Mutations in a minibinder designed against phosphatase NudJ

The target was phosphatase NudJ from Pseudomonadota.

Target sequence: MERSWKPNVTVASVVERDGRFLMVEEHTADGLRFNQPAGHVEFGESLVDAAVRETLEETAHGFVPEYLVGIYQWTVPGSKLTYLRFAFGGAVGDEQPGRTLDDGIVRAVWLTPEELRACRERHRSPLVLQVVEDWIAGRRYGLELIRHHPV

Starting binder: QYGYDSDDEYDRALARQVRENGDDSFDPDQLRRYRGRRERYGSSAPRARALYEALLAEARASNDPAFRDALLRYLEEYARRYPGLQ

A model of the two together, with the target as the first chain:
């Protein structure tokens, strides 16, 4: 086979504070969408490091991962664009004032599950709500499950 | 084979894959982020330092001792993976 298909390996951070979840509103080809702080794993980067980096770059919060919430595989309907997403739960500090957010990020916001359910058509993917509901349901796996052999 | 020795090698391979393959399995947001990352940081070494320094500043400013201590422990291990930070 000469096919070059690969999943897009991504990470996300799941952070709950006072019944609200940290989200980003970002520009996409289909308009503004909500997502967890999330992005691609880069060369030489552990999954945990990617989650810390993306959260800082997209929200101006330092993130301390504490758990894996789940591993999610999703293909955009009608395409071969497949995400393999590792969602990490944990805690953030205070927003760093004056930090420029990553390209395409409009804002970081804190939303309740009810607010998220009320705007499903504005979600980047069905994973946005699924990950929140899995966290609420108590899905927690220890980070020792993630083994990284540095390059 | 897509094992890469540096950010520049990875970035060139990514751009080549987008240009040559044209398949719908490739995330166009990855190319956009590649270009934004290159414009903002140039390479990975200044980016890793900027990340490390921003997180260290957050830990030092934190009024939550558990969060501060956890972030500092993460940063100690992070710095070991990037020796130029120590």
């Amino acid at each position: 086979m000469e096919r070059s298909w690969k999943p897009n390996v991504t990470v996300a951070s799941v952070v709950e504070r006072d019944g609200r979840f940290l989200m980003v509103e970002e520009h996409t080809a289909d308009g503004l969408r909500f997502n967890q702080p999330a992005g691609h794993v880069e060369f030489g980067e552990s999954l945990v490091d990617a989650a810390v980096r993306e959260t800082l770059e997209e929200t101006a919060h330092g993130f301390v991962p504490e758990y894996l919430v789940g591993i999610y595989q999703w293909t955009v309907p009608g395409s071969k664009l497949t995400y393999l997403r590792f969602a990490f739960g944990g805690a953030v500090g205070d927003e760093q004032p004056g930090r420029t957010l990553d390209d395409g990020i409009v804002r970081a916001v804190w939303l309740t599950p009810e607010e998220l359910r009320a705007c499903r058509e504005r979600h980047r993917s069905p994973l946005v709500l699924q990950v929140v509901e899995d966290w609420i349901a108590g899905r927690r796996y220890g980070l020792e499950l993630i083994r990284h052999h540095p390059v | 084979q897509y094992g890469y020795d540096s950010d520049d090698e990875y970035d060139r391979a990514l751009a080549r894959q987008v240009r040559e393959n044209g398949d719908d399995s490739f995330d166009p947001d990855q190319l956009r982020r590649y270009r934004g990352r290159r414009e903002r940081y140039g390479s990975s070494a200044p980016r890793a330092r900027a990340l490390y320094e921003a997180l260290l500043a957050e830990a030092r400013a934190s009024n939550d001792p558990a969060f501060r201590d956890a972030l500092l422990r993460y940063l100690e291990e992070y710095a070991r993976r990037y020796p130029g930070l120590q």

All structures and binding outcomes came from computational prediction, and none was measured.

The first variant carried L51T, in the binder's third helix, where leucine packed against target Arg53 and Leu56. The mutation left predicted binding about as it was. Threonine only grazed both residues, suggesting that this packing contributed little. The starting design remained the template, the best design so far and the basis for each new variant.

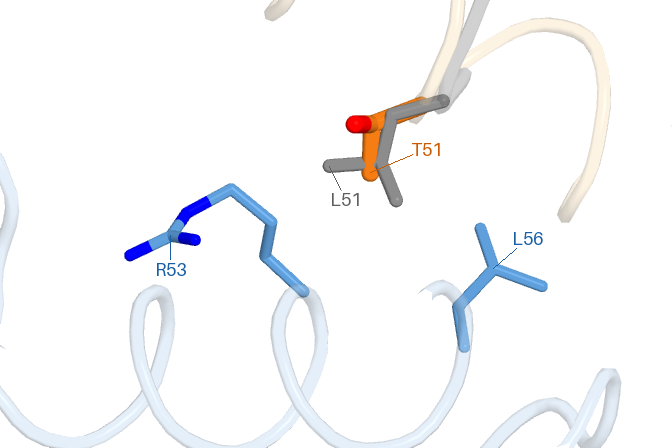
L51T beside target Arg53 and Leu56, with the old side chain gray, the new one orange and target residues blue. Here and below, any dashes link polar atoms that lie close in one sampled model; the text goes by what most predictions agree on, which may be fewer bonds.

G3S replaced a loop glycine with no steady target contact. Compared with the template, it produced equivalent predicted binding. Serine made no lasting contact either and was not kept.

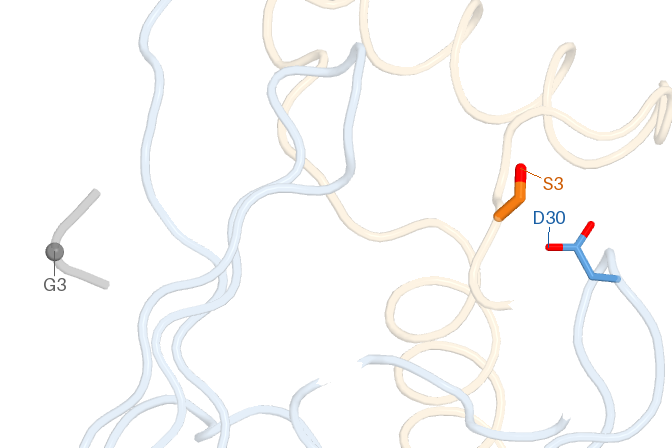
G3S near target Asp30, with the old binder laid onto the new pose.

D29W changed a second-helix aspartate that formed a salt bridge with target Arg124. The variant was expected to bind about equally well. Tryptophan lay against target His27, Thr28 and Gly104, while binder Asp27 took over the bridge, which may have offset the loss. The template was unchanged.

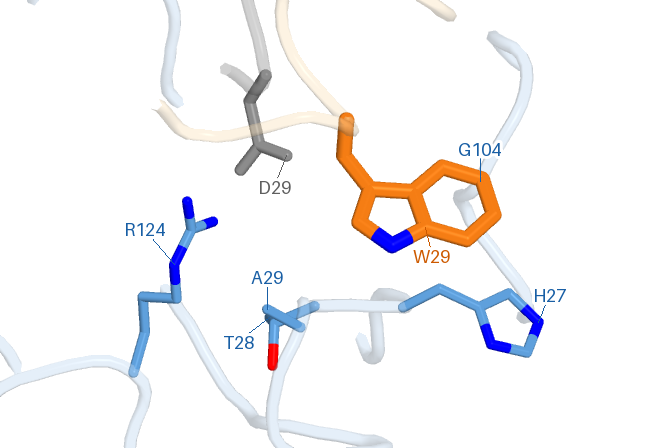
D29W with target His27, Thr28, Ala29, Gly104 and Arg124.

A48I and E58S were made together in the third helix. Ala48 had no steady target contact, whereas Glu58 hydrogen-bonded to target Gln96 and the backbone of Gly62 and Gly93. With both introduced, predicted affinity rose, and this variant became the template. Ile48 also lacked steady contact and Ser58 only brushed the target, but binder Ala54 and Leu55 gained packing on target Leu56 and Val52, respectively. The helix may have seated better, though neither mutation could be credited alone.

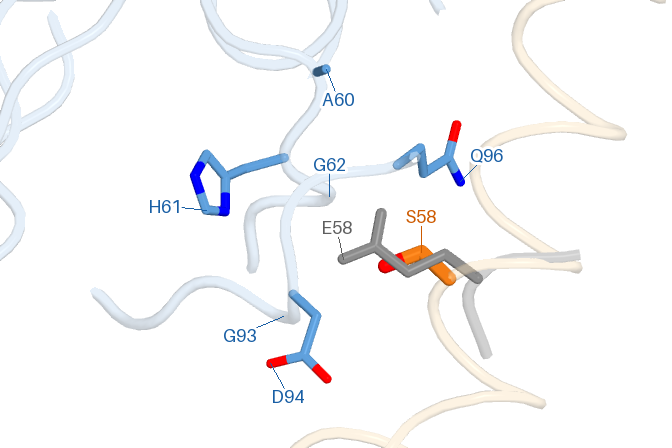
E58S with target Ala60, His61, Gly62, Gly93, Asp94 and Gln96.

S58Q lengthened that serine, which lay at the fringe of target Gly62, Gly93 and Gln96. In silico, affinity was on par with the template. Glutamine hydrogen-bonded to the backbone of target Ala60 and Gly62, while binder Ala54 lost its bond to target Gln96. Extra polar contacts here apparently brought no net benefit, and serine stayed.

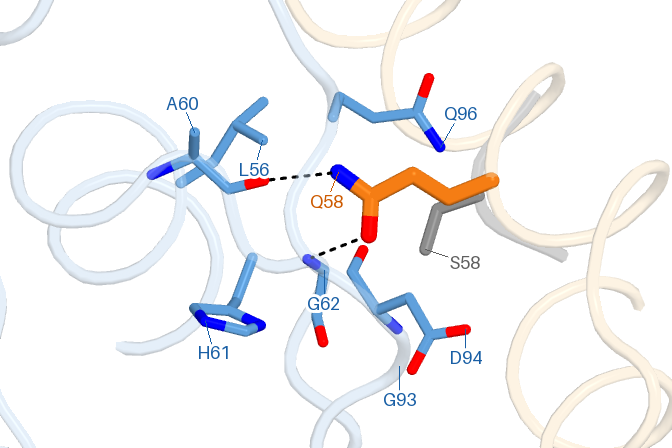
S58Q with target Leu56, Ala60, His61, Gly62, Gly93, Asp94 and Gln96.

P46Q replaced a third-helix proline that had no steady target contact. It greatly strengthened predicted binding and was carried into the template. Glutamine made no steady contact itself, but binder Tyr4 now packed on target Phe43, and binder Tyr10 hydrogen-bonded to target Glu42 and the Phe43 backbone. Binder Arg47 lost both its bridge to target Glu42 and its like-charge approach to Arg53. The effect was probably indirect, with removal of the rigid proline letting the binder settle differently.

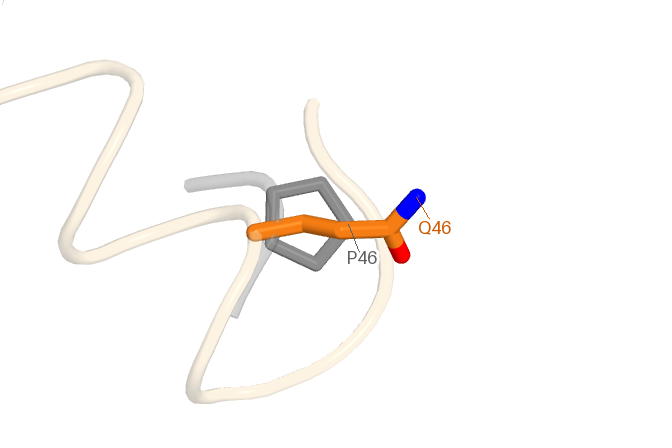
P46Q, with no target residue close enough to be drawn.

A70S altered a fourth-helix alanine packed against target Val64. Relative to the template, modelled binding was equivalent. Serine kept the contact, so a small polar side chain seemed tolerable, but it was not adopted.

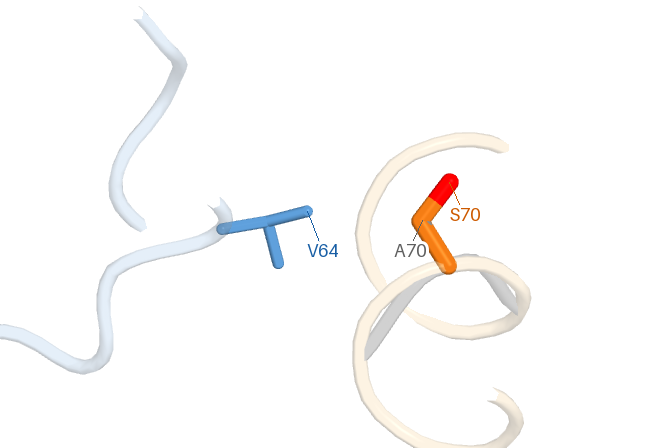
A70S beside target Val64.

Q30Y changed a second-helix glutamine that packed on target His40 and hydrogen-bonded to Glu42 and the Val41 backbone. The variant was predicted to bind worse and was dropped. Tyrosine kept the His40 and Val41 contacts but packed against Glu42 instead of bonding to it, and binder Tyr10 lost its hold on that glutamate. The bulky ring may have crowded this polar site.

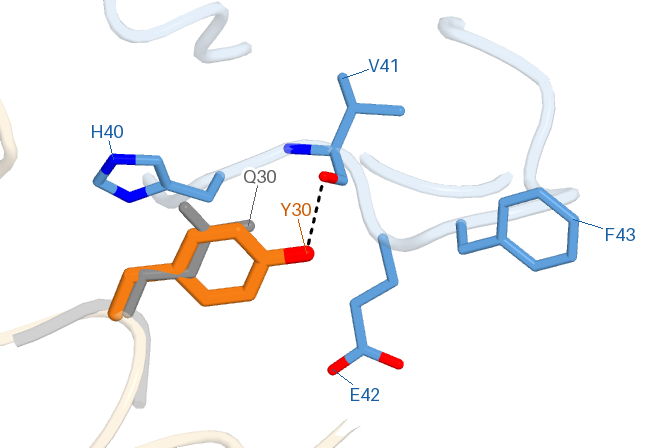
Q30Y with target His40, Val41, Glu42 and Phe43.

Y10H and D24L came together. First-helix Tyr10 engaged target Glu42 and Phe43, while loop residue Asp24 formed a salt bridge with target Arg3 and backbone hydrogen bonds with Lys80 and Leu81. With the pair introduced, computed affinity fell sharply, and the template stood. His10 had no steady contact, and Leu24 kept only the Leu81 bond. Losing either the tyrosine's reach or the aspartate's charge could have been responsible.

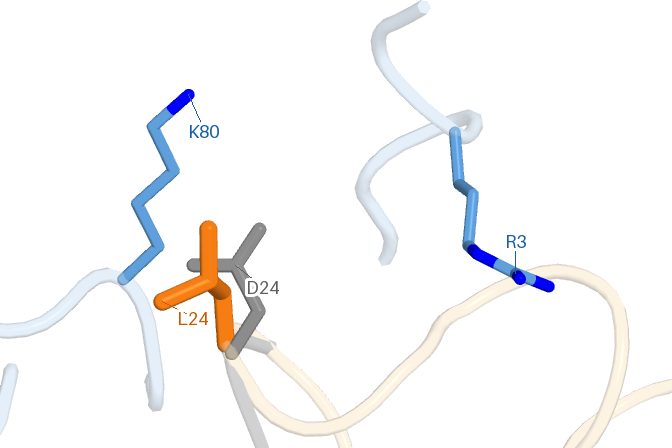
D24L with target Arg3 and Lys80.

D24Y and F26E changed the same aspartate and a loop phenylalanine that only skimmed target Asn8 and Leu81. In silico, affinity declined far below that of the template, which was retained. Tyr24 lost all steady target contact, and Glu26 hardly reached the target. This again suggested that the basic patch of target Arg3 and Lys80 suited aspartate, although charging position 26 may also have disturbed the loop.

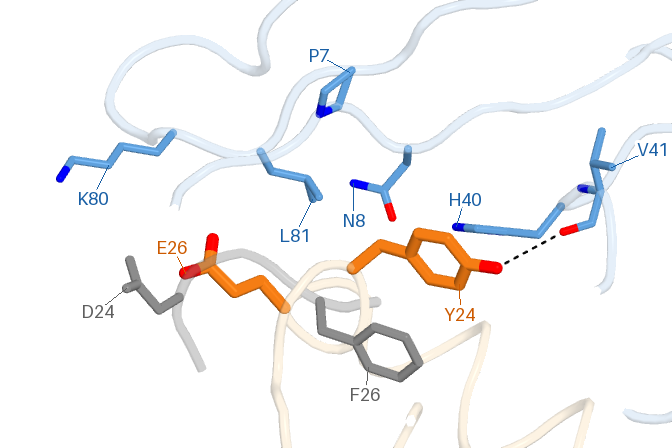
D24Y and F26E with target Pro7, Asn8, His40, Val41, Lys80 and Leu81, with the old binder laid onto the new pose.

S25W was paired with R33K. Loop residue Ser25 packed on target Lys80 and bonded through its backbone to Asn8, and second-helix Arg33 formed salt bridges with target Glu26, Glu58 and Asp102. The pair left predicted binding essentially unchanged and was not kept. Trp25 added packing on target Ser4, Trp5 and Lys6, whereas Lys33 traded the bridges for a hydrogen bond to the target Asp103 backbone. A gain and a loss may have cancelled.

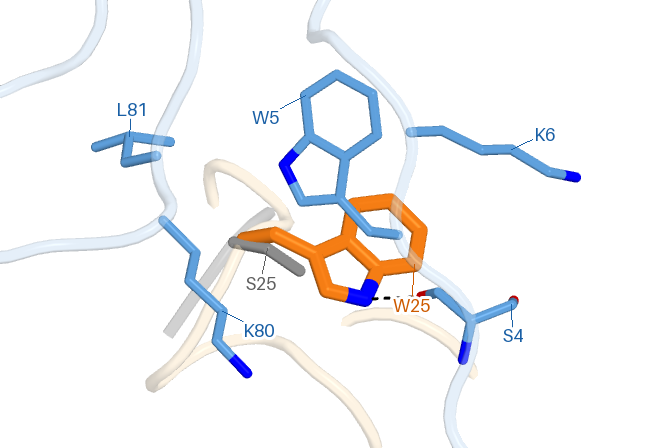
S25W with target Ser4, Trp5, Lys6, Lys80 and Leu81.

A54G removed the methyl group of a third-helix residue whose backbone bonded to target Gln96. Against the template, it gave comparable computed binding. The bond survived, as expected for one that needs no side chain, and alanine stayed in the template.

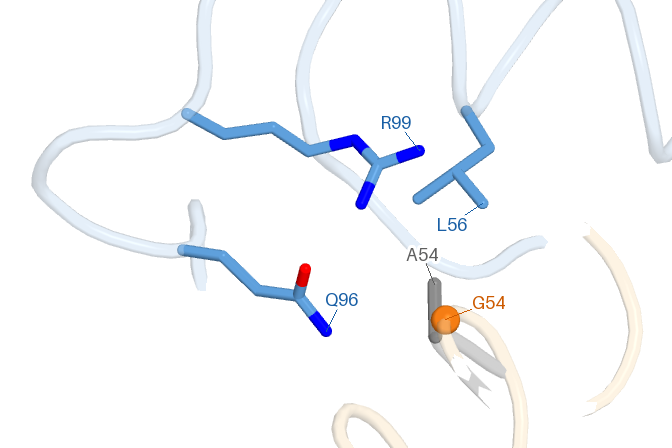
A54G with target Leu56, Gln96 and Arg99.

L51V returned to the leucine resting on target Arg53 and Leu56. The variant was predicted to bind about the same and was not adopted. Valine kept only the Leu56 contact, and, like threonine, suggested that the full length of leucine was unnecessary.

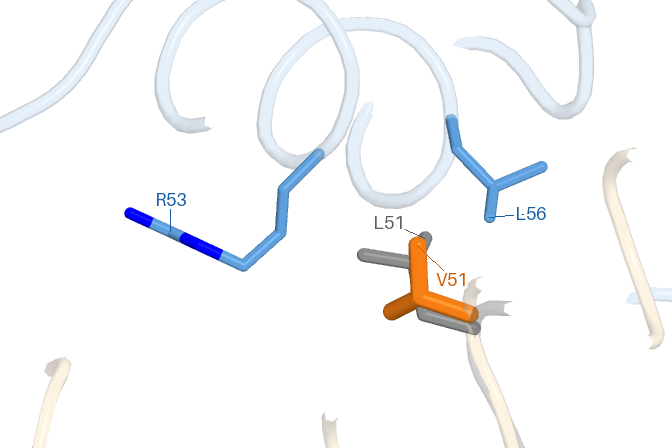
L51V with target Arg53 and Leu56.

R40D was combined with Y82W. Second-helix Arg40 hydrogen-bonded to the backbone of target Thr100 and Leu101, while loop residue Tyr82 only brushed target Gly44 and Asp49. With both in place, modelled affinity fell steeply, and the variant was discarded. Asp40 had no steady contact, and Trp82 remained marginal. Aspartate cannot donate arginine's hydrogen bonds and may have been repelled by target Asp102 and Asp103, but the tryptophan's share was unresolved.

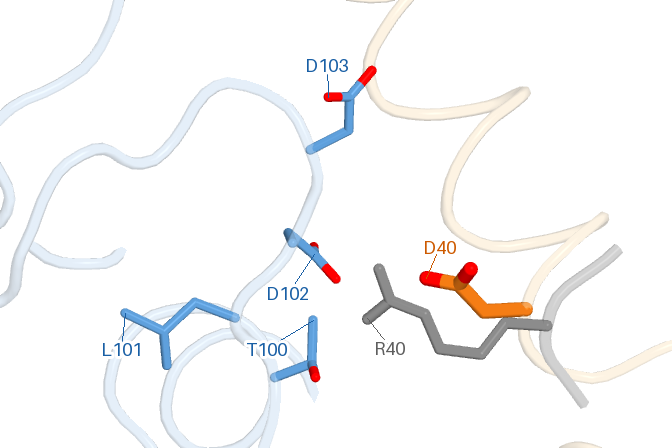
R40D with target Thr100, Leu101, Asp102 and Asp103.

D27T and R37H were made together. Loop residue Asp27 hydrogen-bonded to target Asn8, His40 and Tyr83. Second-helix Arg37 formed salt bridges with target Glu42, Glu54 and Glu57, despite lying near Arg53. Computed affinity declined far below the template's, and neither mutation was kept. Thr27 only grazed its former partners, and His37 contacted target Asp102 instead of the glutamates. Either lost polar network could explain the decline.

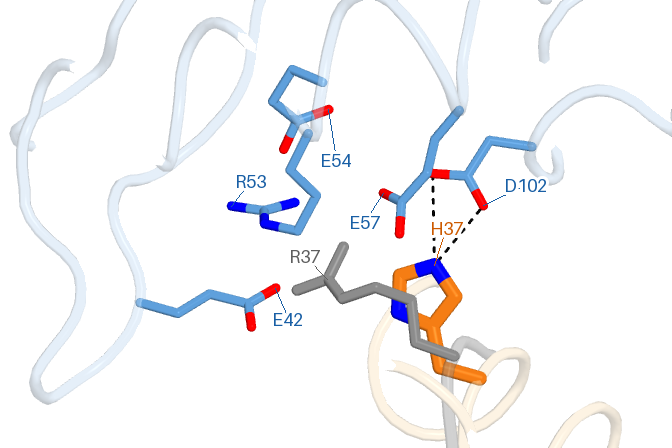
R37H with target Glu42, Arg53, Glu54, Glu57 and Asp102.

R37N and F67K changed that arginine and a fourth-helix phenylalanine packed on target Gly62, Val64, Ala91, Val92 and Gly93. The pair greatly weakened predicted binding and was dropped. Asn37 barely reached target Asp102, and Lys67 retained only the Ala91 contact. Like histidine, asparagine presumably lacked the length and charge for the glutamate cluster, while lysine was a poor match for a nonpolar patch. The two effects could not be separated.

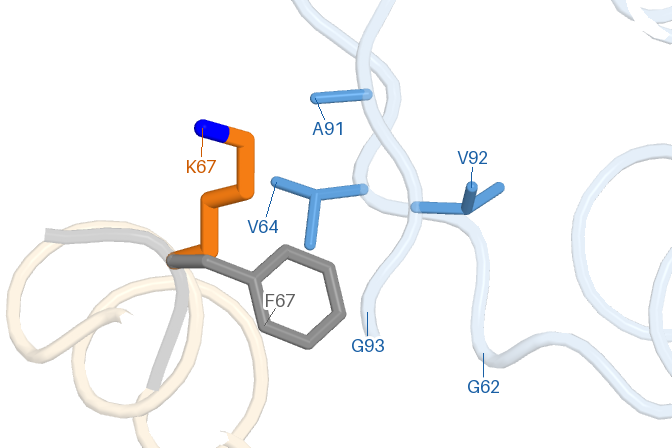
F67K with target Gly62, Val64, Ala91, Val92 and Gly93.

The best design overall carried P46Q, A48I and E58S, and was predicted to bind far better than the starting design, with a confidently modelled interface.

Final binder: QYGYDSDDEYDRALARQVRENGDDSFDPDQLRRYRGRRERYGSSAQRIRALYEALLASARASNDPAFRDALLRYLEEYARRYPGLQ

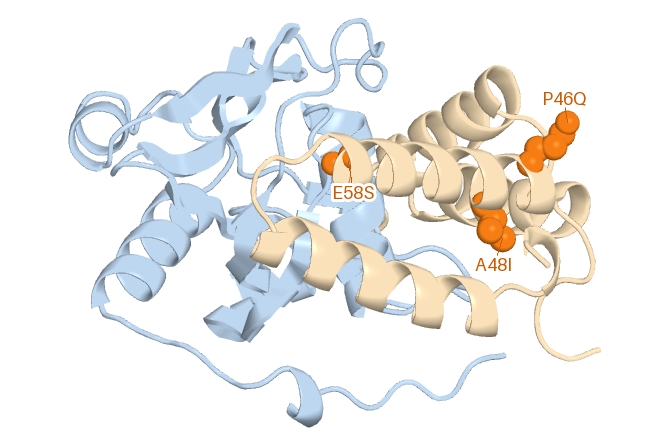
The final complex, with the target pale blue, the binder pale orange and side chains that differ from the start as orange spheres.

The predictions favored long, positive binder side chains facing the target's acidic surface: Arg37 at Glu42, Glu54 and Glu57, and Arg40 at the loop from Thr100 to Asp103. They also favored binder Asp24 beside target Arg3 and Lys80, Asp27 at target His40 and Tyr83, Tyr10 on target Glu42 and Phe43, and Phe67 on the nonpolar patch around target Val64. Support for each came from paired mutations, so their individual weights remained uncertain. Single mutations favored glutamine over tyrosine at binder position 30 and, strongly, over proline at position 46, while positions 3, 29, 51, 54 and 70 tolerated the replacements tried. Ile48 and Ser58 were favored as a pair, with glutamine also acceptable at 58. On these predictions, a binder should avoid shortening the two arginines or removing their charge, replacing the two aspartates with uncharged residues, adding bulk at position 30, or placing a charge on the Val64 patch.